Nanobody designs against a RutC family protein

We began with a nanobody of 123 residues, modeled against a RutC family protein from leotiomyceta.

Target sequence: MPALKKVEVITDGAPAPLPFYSQGVKVGDMVYVSGSLGIDPSTGKFVEGTVADRTTQILKNISNILEAAGTSLHNAVKLNVFLTDMENFSILNEAYEKFFTQGVRPIRTCVAVKQLPFGTDVEIEASAHL

Starting nanobody: QVKLEESGGGSVQAGGSLRLSCAASGHTSNALASGWFRQVPGKEREGVARILKRNDVAWYADSVRDRFTISQDNAKNTVYLQMNSLKLEDTAIYYCTLQLLSDNPSQYFETVWGQGTQVTVSS

Computed backbone of the complex, before any changes:
């Protein structure tokens, strides 16, 4: 059997990765997407507004990475959601649910953490199948 | 202050080729990626190609895939766009970009833009 190799995924539709991680990688039939922040890829700035606005931008960024890998959010398997305050759970869900309206929804973990990079309030990582 | 200077634009007949160059000057040690955008008058800018500084992995817009090639020479702080099999719809102002990790706590990266260079494709 051929050895599995990591294939880097890159797109213009998500923030450029730091030197030591990738936007996404393909391995076998799976795509793994780095934890994403609510950053507009065209400006490099965090989207203003609430957790809902940043969640929307995060899921757009993840969607663009998955599309560049040859799949889509429809094929998402697992999302891990990190908030800095669980009081934002319902507003997160309002934005989140708009992206998962068809078929089998991905499994999810949502937890609160002490801090996120740059002091933001939501981060999401994802995996999907090809 | 980082500055970008594009060169290599001009007029060419459809099916022809052009090579754009973009030289960066100033502090670029925190650069993440270089890229090319283009703008047709009356339309929004669109991304054309991007290349990561660390490993030369490249992205291309679907409209230019297999016709355009982005490359870089990091020793010369220069990025290139080789444009082959040019079409009328490739006529645009082409902008070089450099994305730098930002020191601003509210901003992930900053984008430096060149002045743009005109590419005109005629039939």
């Amino acid at each position: 059997m051929p050895a599995l190799k990591k294939v880097e995924v890159i797109t213009d539709g998500a923030p450029a990765p730091l030197p030591f991680y990738s936007q996404g990688v393909k391995v076998g039939d799976m795509v793994y997407v780095s934890g994403s922040l609510g950053i507009d890829p065209s400006t490099g700035k965090f989207v203003e507004g609430t957790v809902a606005d940043r969640t929307t931008q995060i899921l757009k960024n993840i969607s663009n990475i998955l599309e560049a890998a040859g799949t889509s959010l429809h094929n998402a398997v697992k999302l891990n959601v990190f908030l800095t305050d669980m009081e934002n759970f319902s507003i997160l869900n309002e934005a989140y649910e708009k992206f998962f309206t068809q078929g089998v929804r991905p499994i999810r973990t949502c937890v609160a953490v002490k801090q996120l990079p740059f002091g933001t309030d939501v981060e999401i990582e994802a995996s999907a199948h090809l | 202050q980082v500055k970008l200077e594009e060169s290599g634009g001009g007029s060419v007949q459809a099916g022809g080729s052009l090579r754009l160059s973009c030289a960066a000057s100033g502090h670029t040690s925190n650069a993440l990626a270089s890229g090319w955008f283009r703008q047709v008058p009356g339309k929004e800018r669109e991304g054309v190609a991007r290349i990561l500084k660390r490993n030369d992995v490249a992205w291309y817009a679907d409209s230019v895939r297999d016709r355009f090639t982005i490359s870089q020479d990091n020793a010369k702080n220069t990025v290139y766009l080789q444009m082959n099999s040019l079409k009328l719809e490739d006529t645009a102002i082409y902008y070089c970009t450099l994305q730098l990790l930002s020191d601003n706590p509210s901003q992930y990266f900053e984008t430096v833009w060149g002045q743009g260079t005109q590419v005109t494709v005629s039939s």

Residues are numbered sequentially along each chain, without an antibody numbering scheme. Every complex here was modeled, and every binding outcome is a prediction from those models, not a measurement.

The nanobody sat mostly on target loops. In CDR2, R50 and R54 formed salt bridges with the target's D12 and E8, while L52, V57 and W59 gathered around target I10. L32 of CDR1 and L101 of CDR3 met target L18. Further along CDR3, Q107 and F109 lay against the target loop spanning P41 to K45, and Y108 nestled among target P15, L18, I39 and F118. This design was our first lead.

1. The first variant combined S34→A, S106→G and Q107→Y, and the predicted effect was strongly positive. The binder's S106 had only grazed target F46, whereas glycine made a backbone-to-backbone hydrogen bond with it, perhaps because glycine allows a wider range of backbone shapes. Y107 gave up the glutamine's hydrogen bond to the target's T43 backbone but still lay against K45. Position 34 had no lasting target contact either way. This comparison could not divide the credit, and all three replacements went into the current lead.

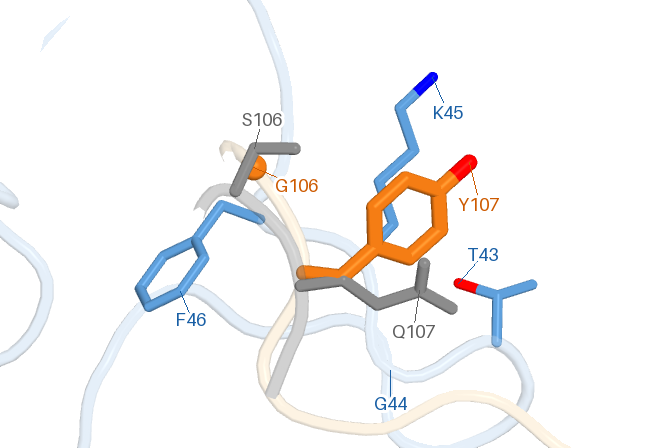
Q107→Y and S106→G beside target T43, G44, K45 and F46, with old side chains in gray, new ones in orange and target residues in blue. In every panel, a dashed line is a polar contact in that particular model; the text goes by what most predictions agree on, which may be fewer bonds.

2. T111→I, in CDR3, was predicted to stabilize the complex. Both side chains merely brushed target S42, so the local contacts offered little explanation. Over in CDR2, W59 regained contacts with target I10 and T11 that had lapsed in the previous variant, which may point to a shift in how the binder sat. I111 was carried forward.

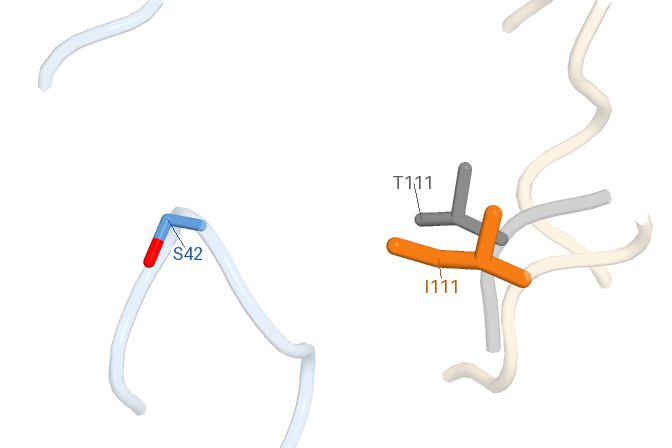
T111→I near target S42.

3. With F109→L, the binder was less likely to bind, by the model. Leucine preserved the backbone hydrogen bond with target G44 but lost the ring's packing against T43 and G44. Glycine has no side chain to cover its backbone, and a flat ring probably rests on such a surface better than a branched leucine does. The current lead kept F109.

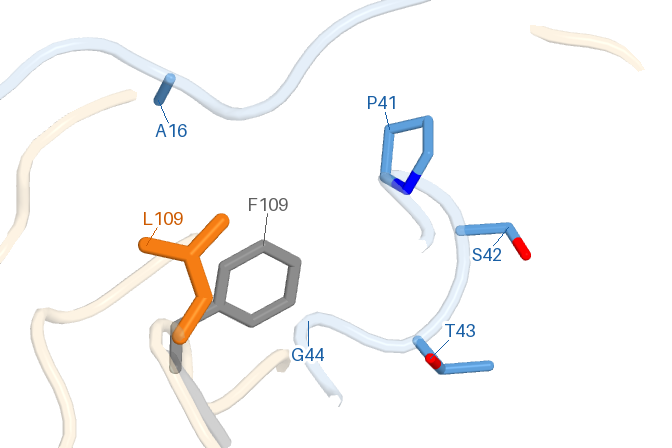
F109→L with target A16, P41, S42, T43 and G44.

4. Next came L32→V in CDR1, which had a large negative predicted effect. Leucine had made a hydrophobic contact with target L18, while the shorter valine only skimmed A16, P17 and P19. The binder's Y108 also traded its hydrogen bond to the target's A16 backbone for one to Y21, and F109 came away from T43. Leucine's extra reach seemed to matter beyond its own contact, and it stayed.

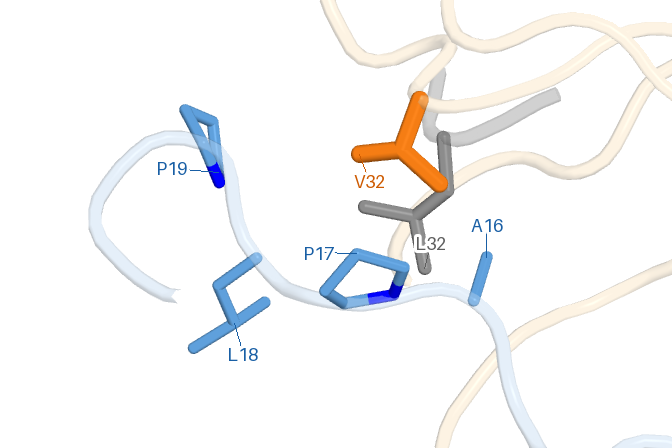
L32→V beside target A16, P17, L18 and P19.

5. A variant carrying L32→F, R54→L and Y108→D was far less likely to bind, by the model. No reliable placement emerged, so we could read only what had been removed: L32's contact with target L18, R54's salt bridge with E8, and Y108's ring among P15, L18, I39 and F118. A charged aspartate would be expected to suit that nonpolar patch poorly, though any of the three could have contributed. None was kept.

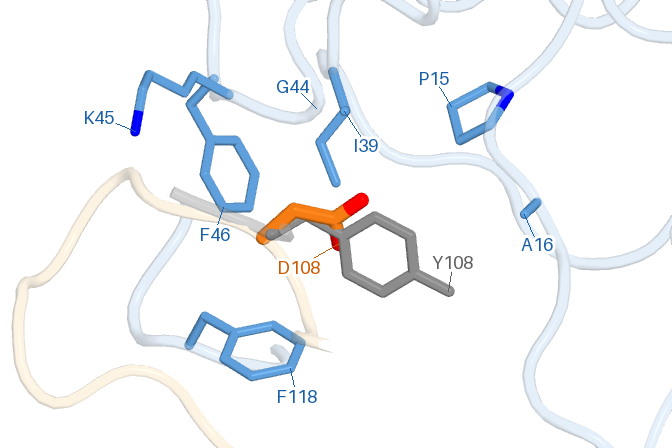
Y108→D with target P15, A16, I39, G44, K45, F46 and F118.

6. For V57→A, in CDR2, the predicted effect was positive. Valine had rested against target I10, and alanine only lightly touched E8 and I10, so the gain came with less contact and no new interaction to explain it. One possibility is that a small side chain left more room for its CDR2 neighbors to settle. A57 joined the current lead.

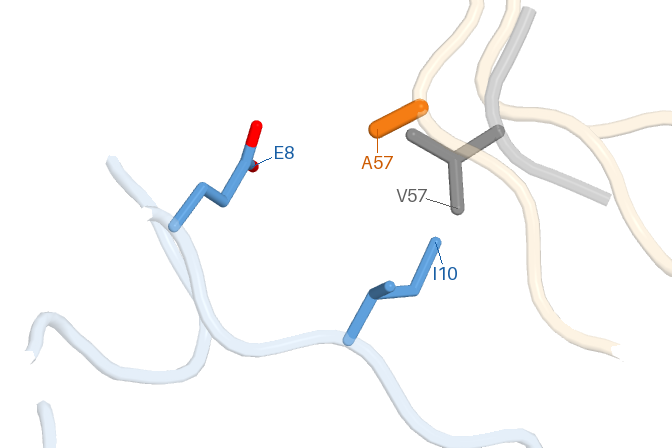
V57→A next to target E8 and I10.

7. Together, R50→Y, A57→F and G106→Y were predicted to destabilize the complex greatly. The binder's Y50 spread over target I10, T11 and D12 and hydrogen-bonded to Q23 and the T11 backbone, but the salt bridge with D12 was gone. F57 pressed against target E8 and I10, and Y106 retained the backbone bond with F46. The added contacts may not have made up for the lost charge pair, or the rings may have crowded the interface. The current lead was unchanged.

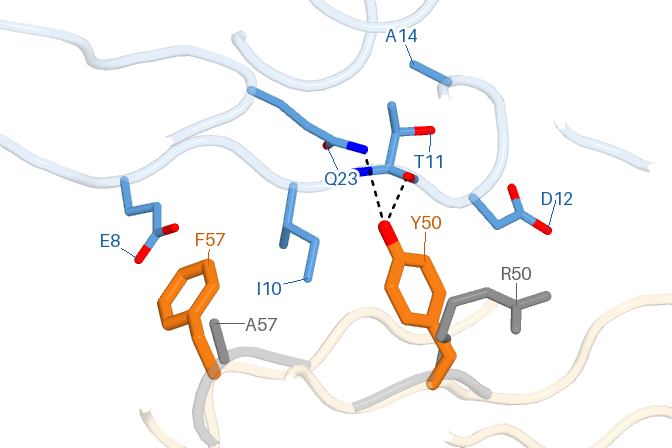
R50→Y and A57→F with target E8, I10, T11, D12, A14 and Q23.

8. We then had A57→V, Y107→Q and F109→W, with a strongly negative predicted effect. V57 and Q107 recovered their starting contacts with target I10 and T43, respectively. W109 reached into the target patch of P15, L18, I39 and F118 used by the binder's Y108, and Y108 lost P15. The R50 salt bridge with target D12 also broke. Tryptophan may have competed with its neighbor, but two earlier replacements were undone at the same time, so its share was uncertain. The variant was dropped.

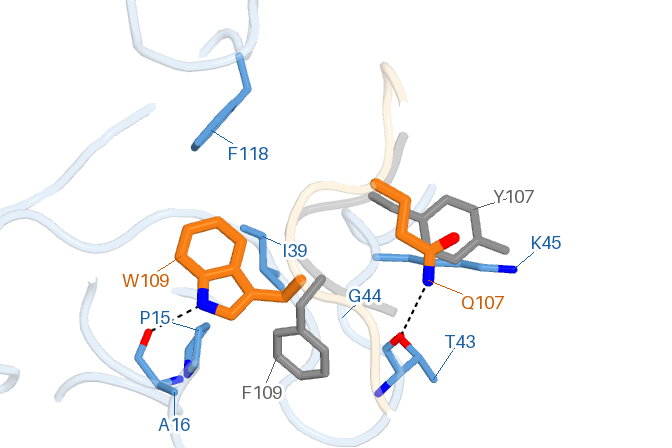
F109→W and Y107→Q with target P15, A16, I39, T43, G44, K45 and F118.

9. The combination of L32→I, R50→Y and L52→V left the binder much less likely to bind, by the model. I32 touched target A16 in place of L18, and Y50 again exchanged the D12 salt bridge for packing and hydrogen bonds. V52 kept leucine's contacts with target I10 and P17. Like valine earlier, isoleucine at 32 missed L18, suggesting that shape mattered there as well as hydrophobicity, although its effect was not isolated. None was adopted.

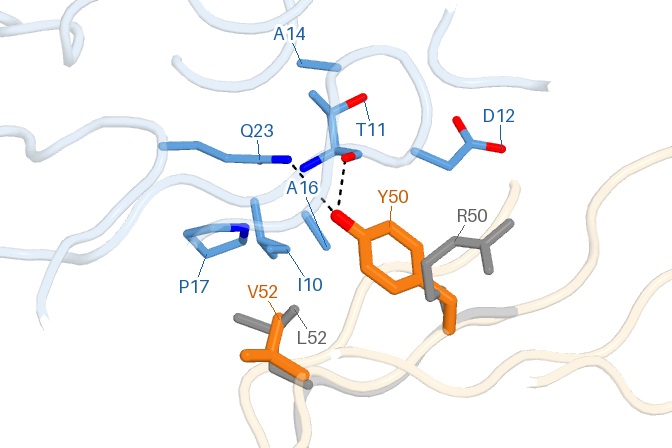
R50→Y and L52→V with target I10, T11, D12, A14, A16, P17 and Q23.

10. On its own, G106→P was predicted to destabilize the complex. Proline kept the backbone bond with target F46 and added contact with K45. However, the binder's Y108 lost its hydrogen bonds to the backbone of target A16 and L18, gaining one to Y21, and R50 lost its salt bridge with D12. The rigid ring plausibly reshaped CDR3, so the F46 bond alone was not enough. Glycine remained.

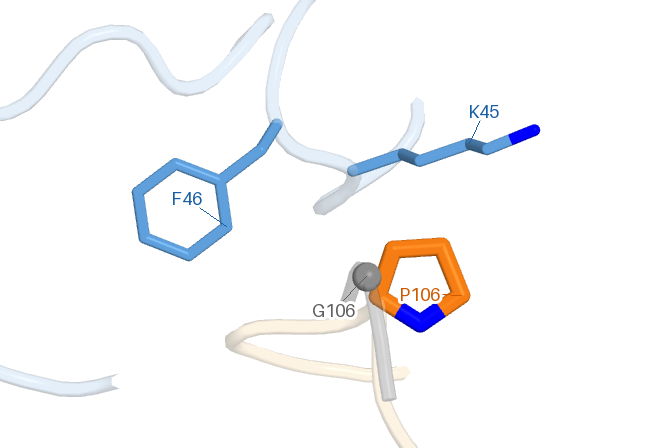
G106→P beside target K45 and F46.

11. The predicted effect of A57→L, G106→T and Y107→E was large and negative. L57 leaned on target E8 and I10, while T106 lost the backbone bond with F46, and F109 lost contact with T43. E107 lay against target K45 but formed no salt bridge, a reminder that neighboring opposite charges need not pair. The disturbed CDR3 contacts were a plausible cause, though the three replacements could not be separated. The current lead stood.

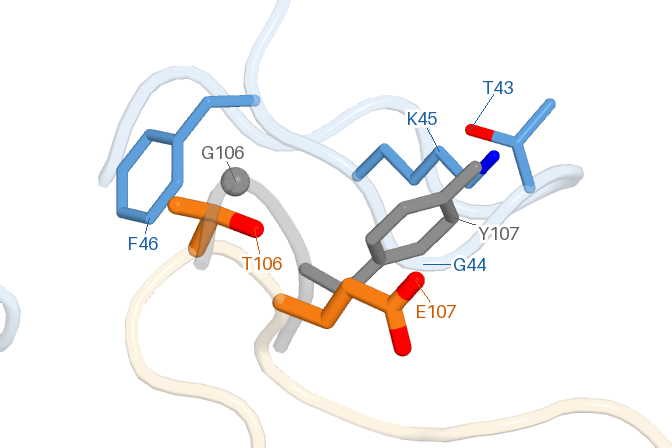
Y107→E and G106→T with target T43, G44, K45 and F46.

12. A34→S, G106→S and Y107→Q restored three starting residues and were predicted to destabilize the complex substantially. S106 lost the backbone bond with target F46, Q107 stayed against K45, and position 34 still had no consistent partner. The R50 salt bridge with target D12 and Y108's bond to the L18 backbone disappeared too. The trio from the first variant thus still seemed valuable alongside I111 and A57, and it remained in the current lead.

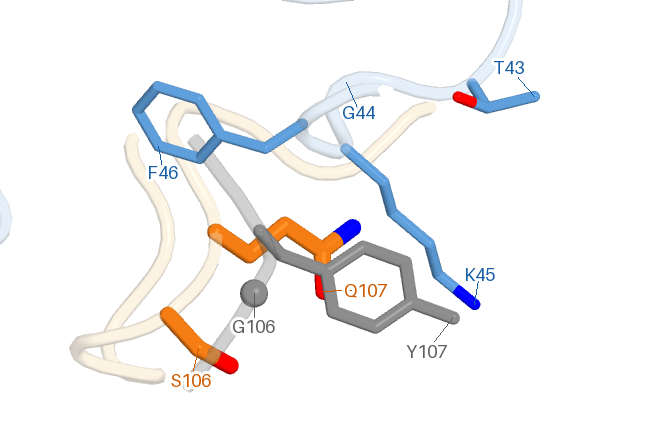
Y107→Q and G106→S with target T43, G44, K45 and F46.

13. With A33→I, A58→Y and Y107→V, binding was far less likely, by the model. I33 made firmer contact with target A16, but Y58, like the alanine before it, hardly met I10. V107 had only glancing contacts where tyrosine had rested on target K45, and the binder's Y108 lost its bond to the L18 backbone. Valine may have been too short, or the added bulk in CDR1 and CDR2 may have shifted the fit. These were set aside.

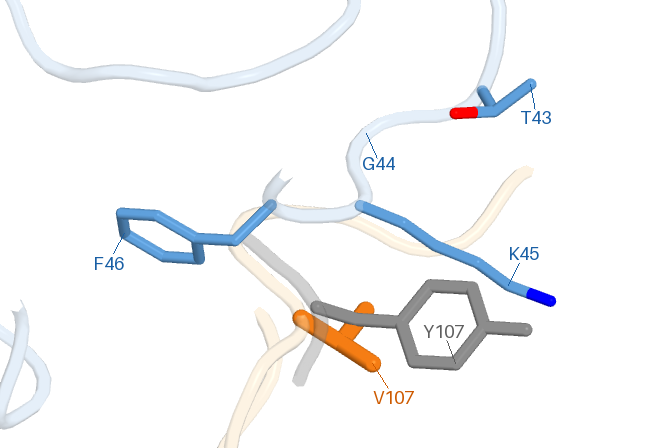
Y107→V with target T43, G44, K45 and F46.

14. D103→S, in CDR3, had an essentially neutral predicted effect. Neither aspartate nor serine held a contact with the target, which probably explains why removing the negative charge mattered so little. The current lead retained D103.

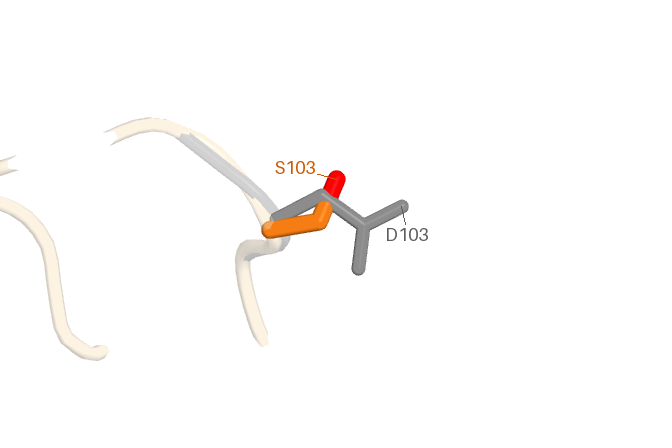
D103→S, with no target residue close enough to be drawn.

15. A33→L, R54→Q and L101→G were predicted to destabilize the complex severely. The model could not settle on a placement for this binder. In the current lead, A33 had just brushed target A16, L101 had contacted L18, and R54 had paired with E8 while hydrogen-bonding to the backbone of P19 and Y21. Glutamine lacks arginine's charge and glycine offers no side chain for packing, so either loss could have mattered, as could the bulk at 33. None was carried forward.

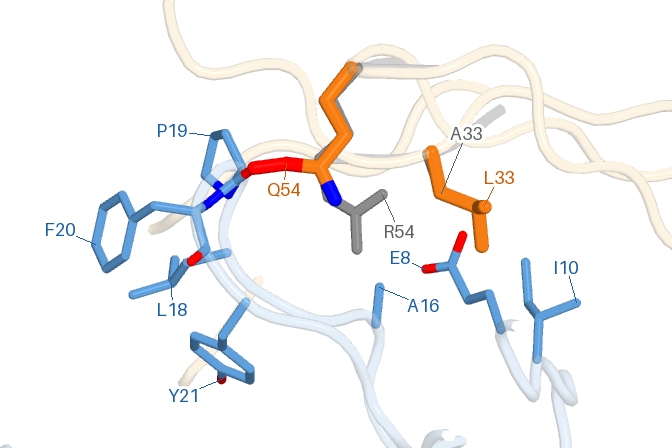
R54→Q and A33→L with target E8, I10, A16, L18, P19, F20 and Y21.

16. After N104→D, the binder was about as likely to bind as the current lead, by the model. This CDR3 position had no persistent target contact before or after, so the new charge apparently had nothing there to pair with or repel. N104 stayed.

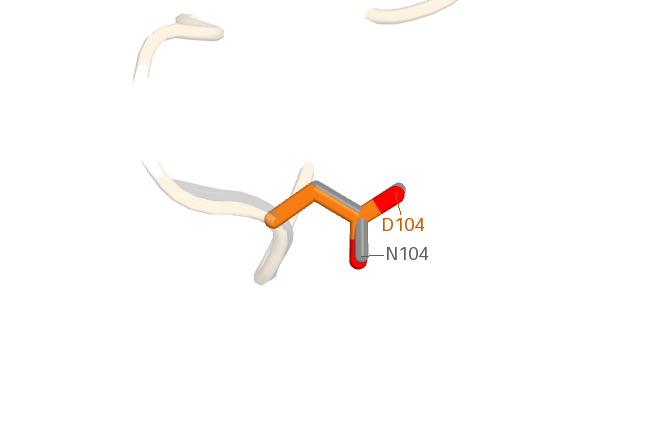
N104→D, with no target residue near enough to be shown.

17. Y107→Q, taken alone, had a negative predicted effect. Glutamine still touched target K45 and regained the hydrogen bond to the T43 backbone, yet that did not compensate. A tyrosine ring probably covers the nonpolar stem of lysine better. This comparison isolated a benefit for Y107, which was kept. The drop was milder than when 34 and 106 were reverted with it, suggesting that at least one of those also contributed.

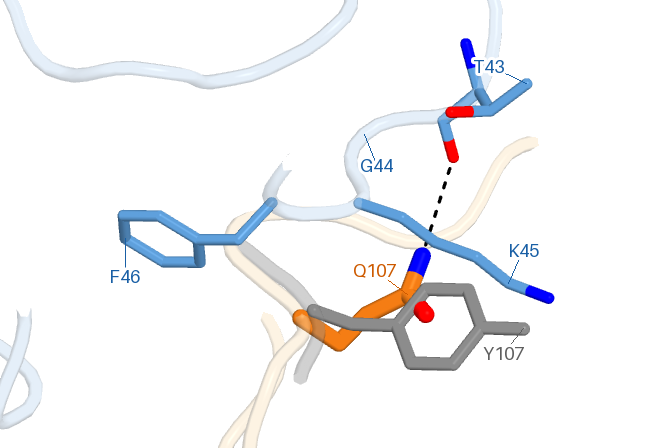
Y107→Q beside target T43, G44, K45 and F46.

The best design overall was the one formed at variant 6, carrying S34→A, V57→A, S106→G, Q107→Y and T111→I. Its interface was modeled with confidence, and it was predicted to be far more likely to bind than the starting nanobody.

Final nanobody: QVKLEESGGGSVQAGGSLRLSCAASGHTSNALAAGWFRQVPGKEREGVARILKRNDAAWYADSVRDRFTISQDNAKNTVYLQMNSLKLEDTAIYYCTLQLLSDNPGYYFEIVWGQGTQVTVSS

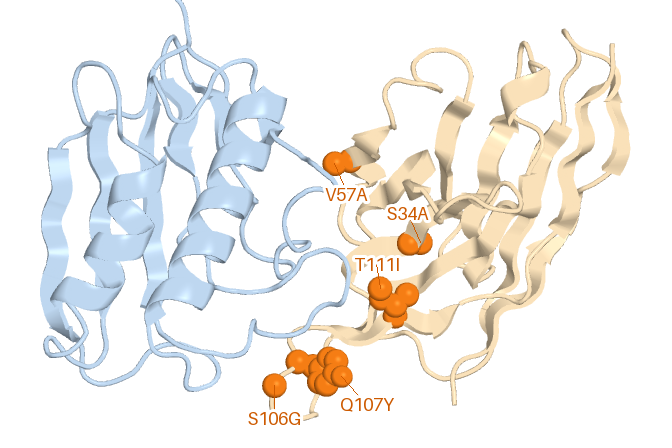
The whole final complex, with the target in pale blue, the binder in pale orange and the side chains that differ from the start as orange spheres.

What did this target want from a binder? Along its loop from T43 to F46, the predictions favored a fitted CDR3: glycine at 106, bonded to the F46 backbone, tyrosine at 107 against K45, and phenylalanine at 109 over T43 and G44. Isoleucine was preferred to threonine at 111, and it rested against target T43 in the final model. Around target L18, the predictions favored leucine at 32, accompanied by L101 and by Y108, which also reached P15, I39 and F118.

On the target's acidic side, the favored designs paired R50 with D12 and R54 with E8, supported by L52, N55 and W59, and did better with alanine than valine at 57. The case for both arginines, L101 and Y108 was less direct, because they were only replaced in combinations. Positions 103 and 104 tolerated the changes tried. The predictions argued against shortening L32, putting proline at 106, removing the rings at 107 or 109, and accepting extra contacts at the cost of the salt bridge with target D12.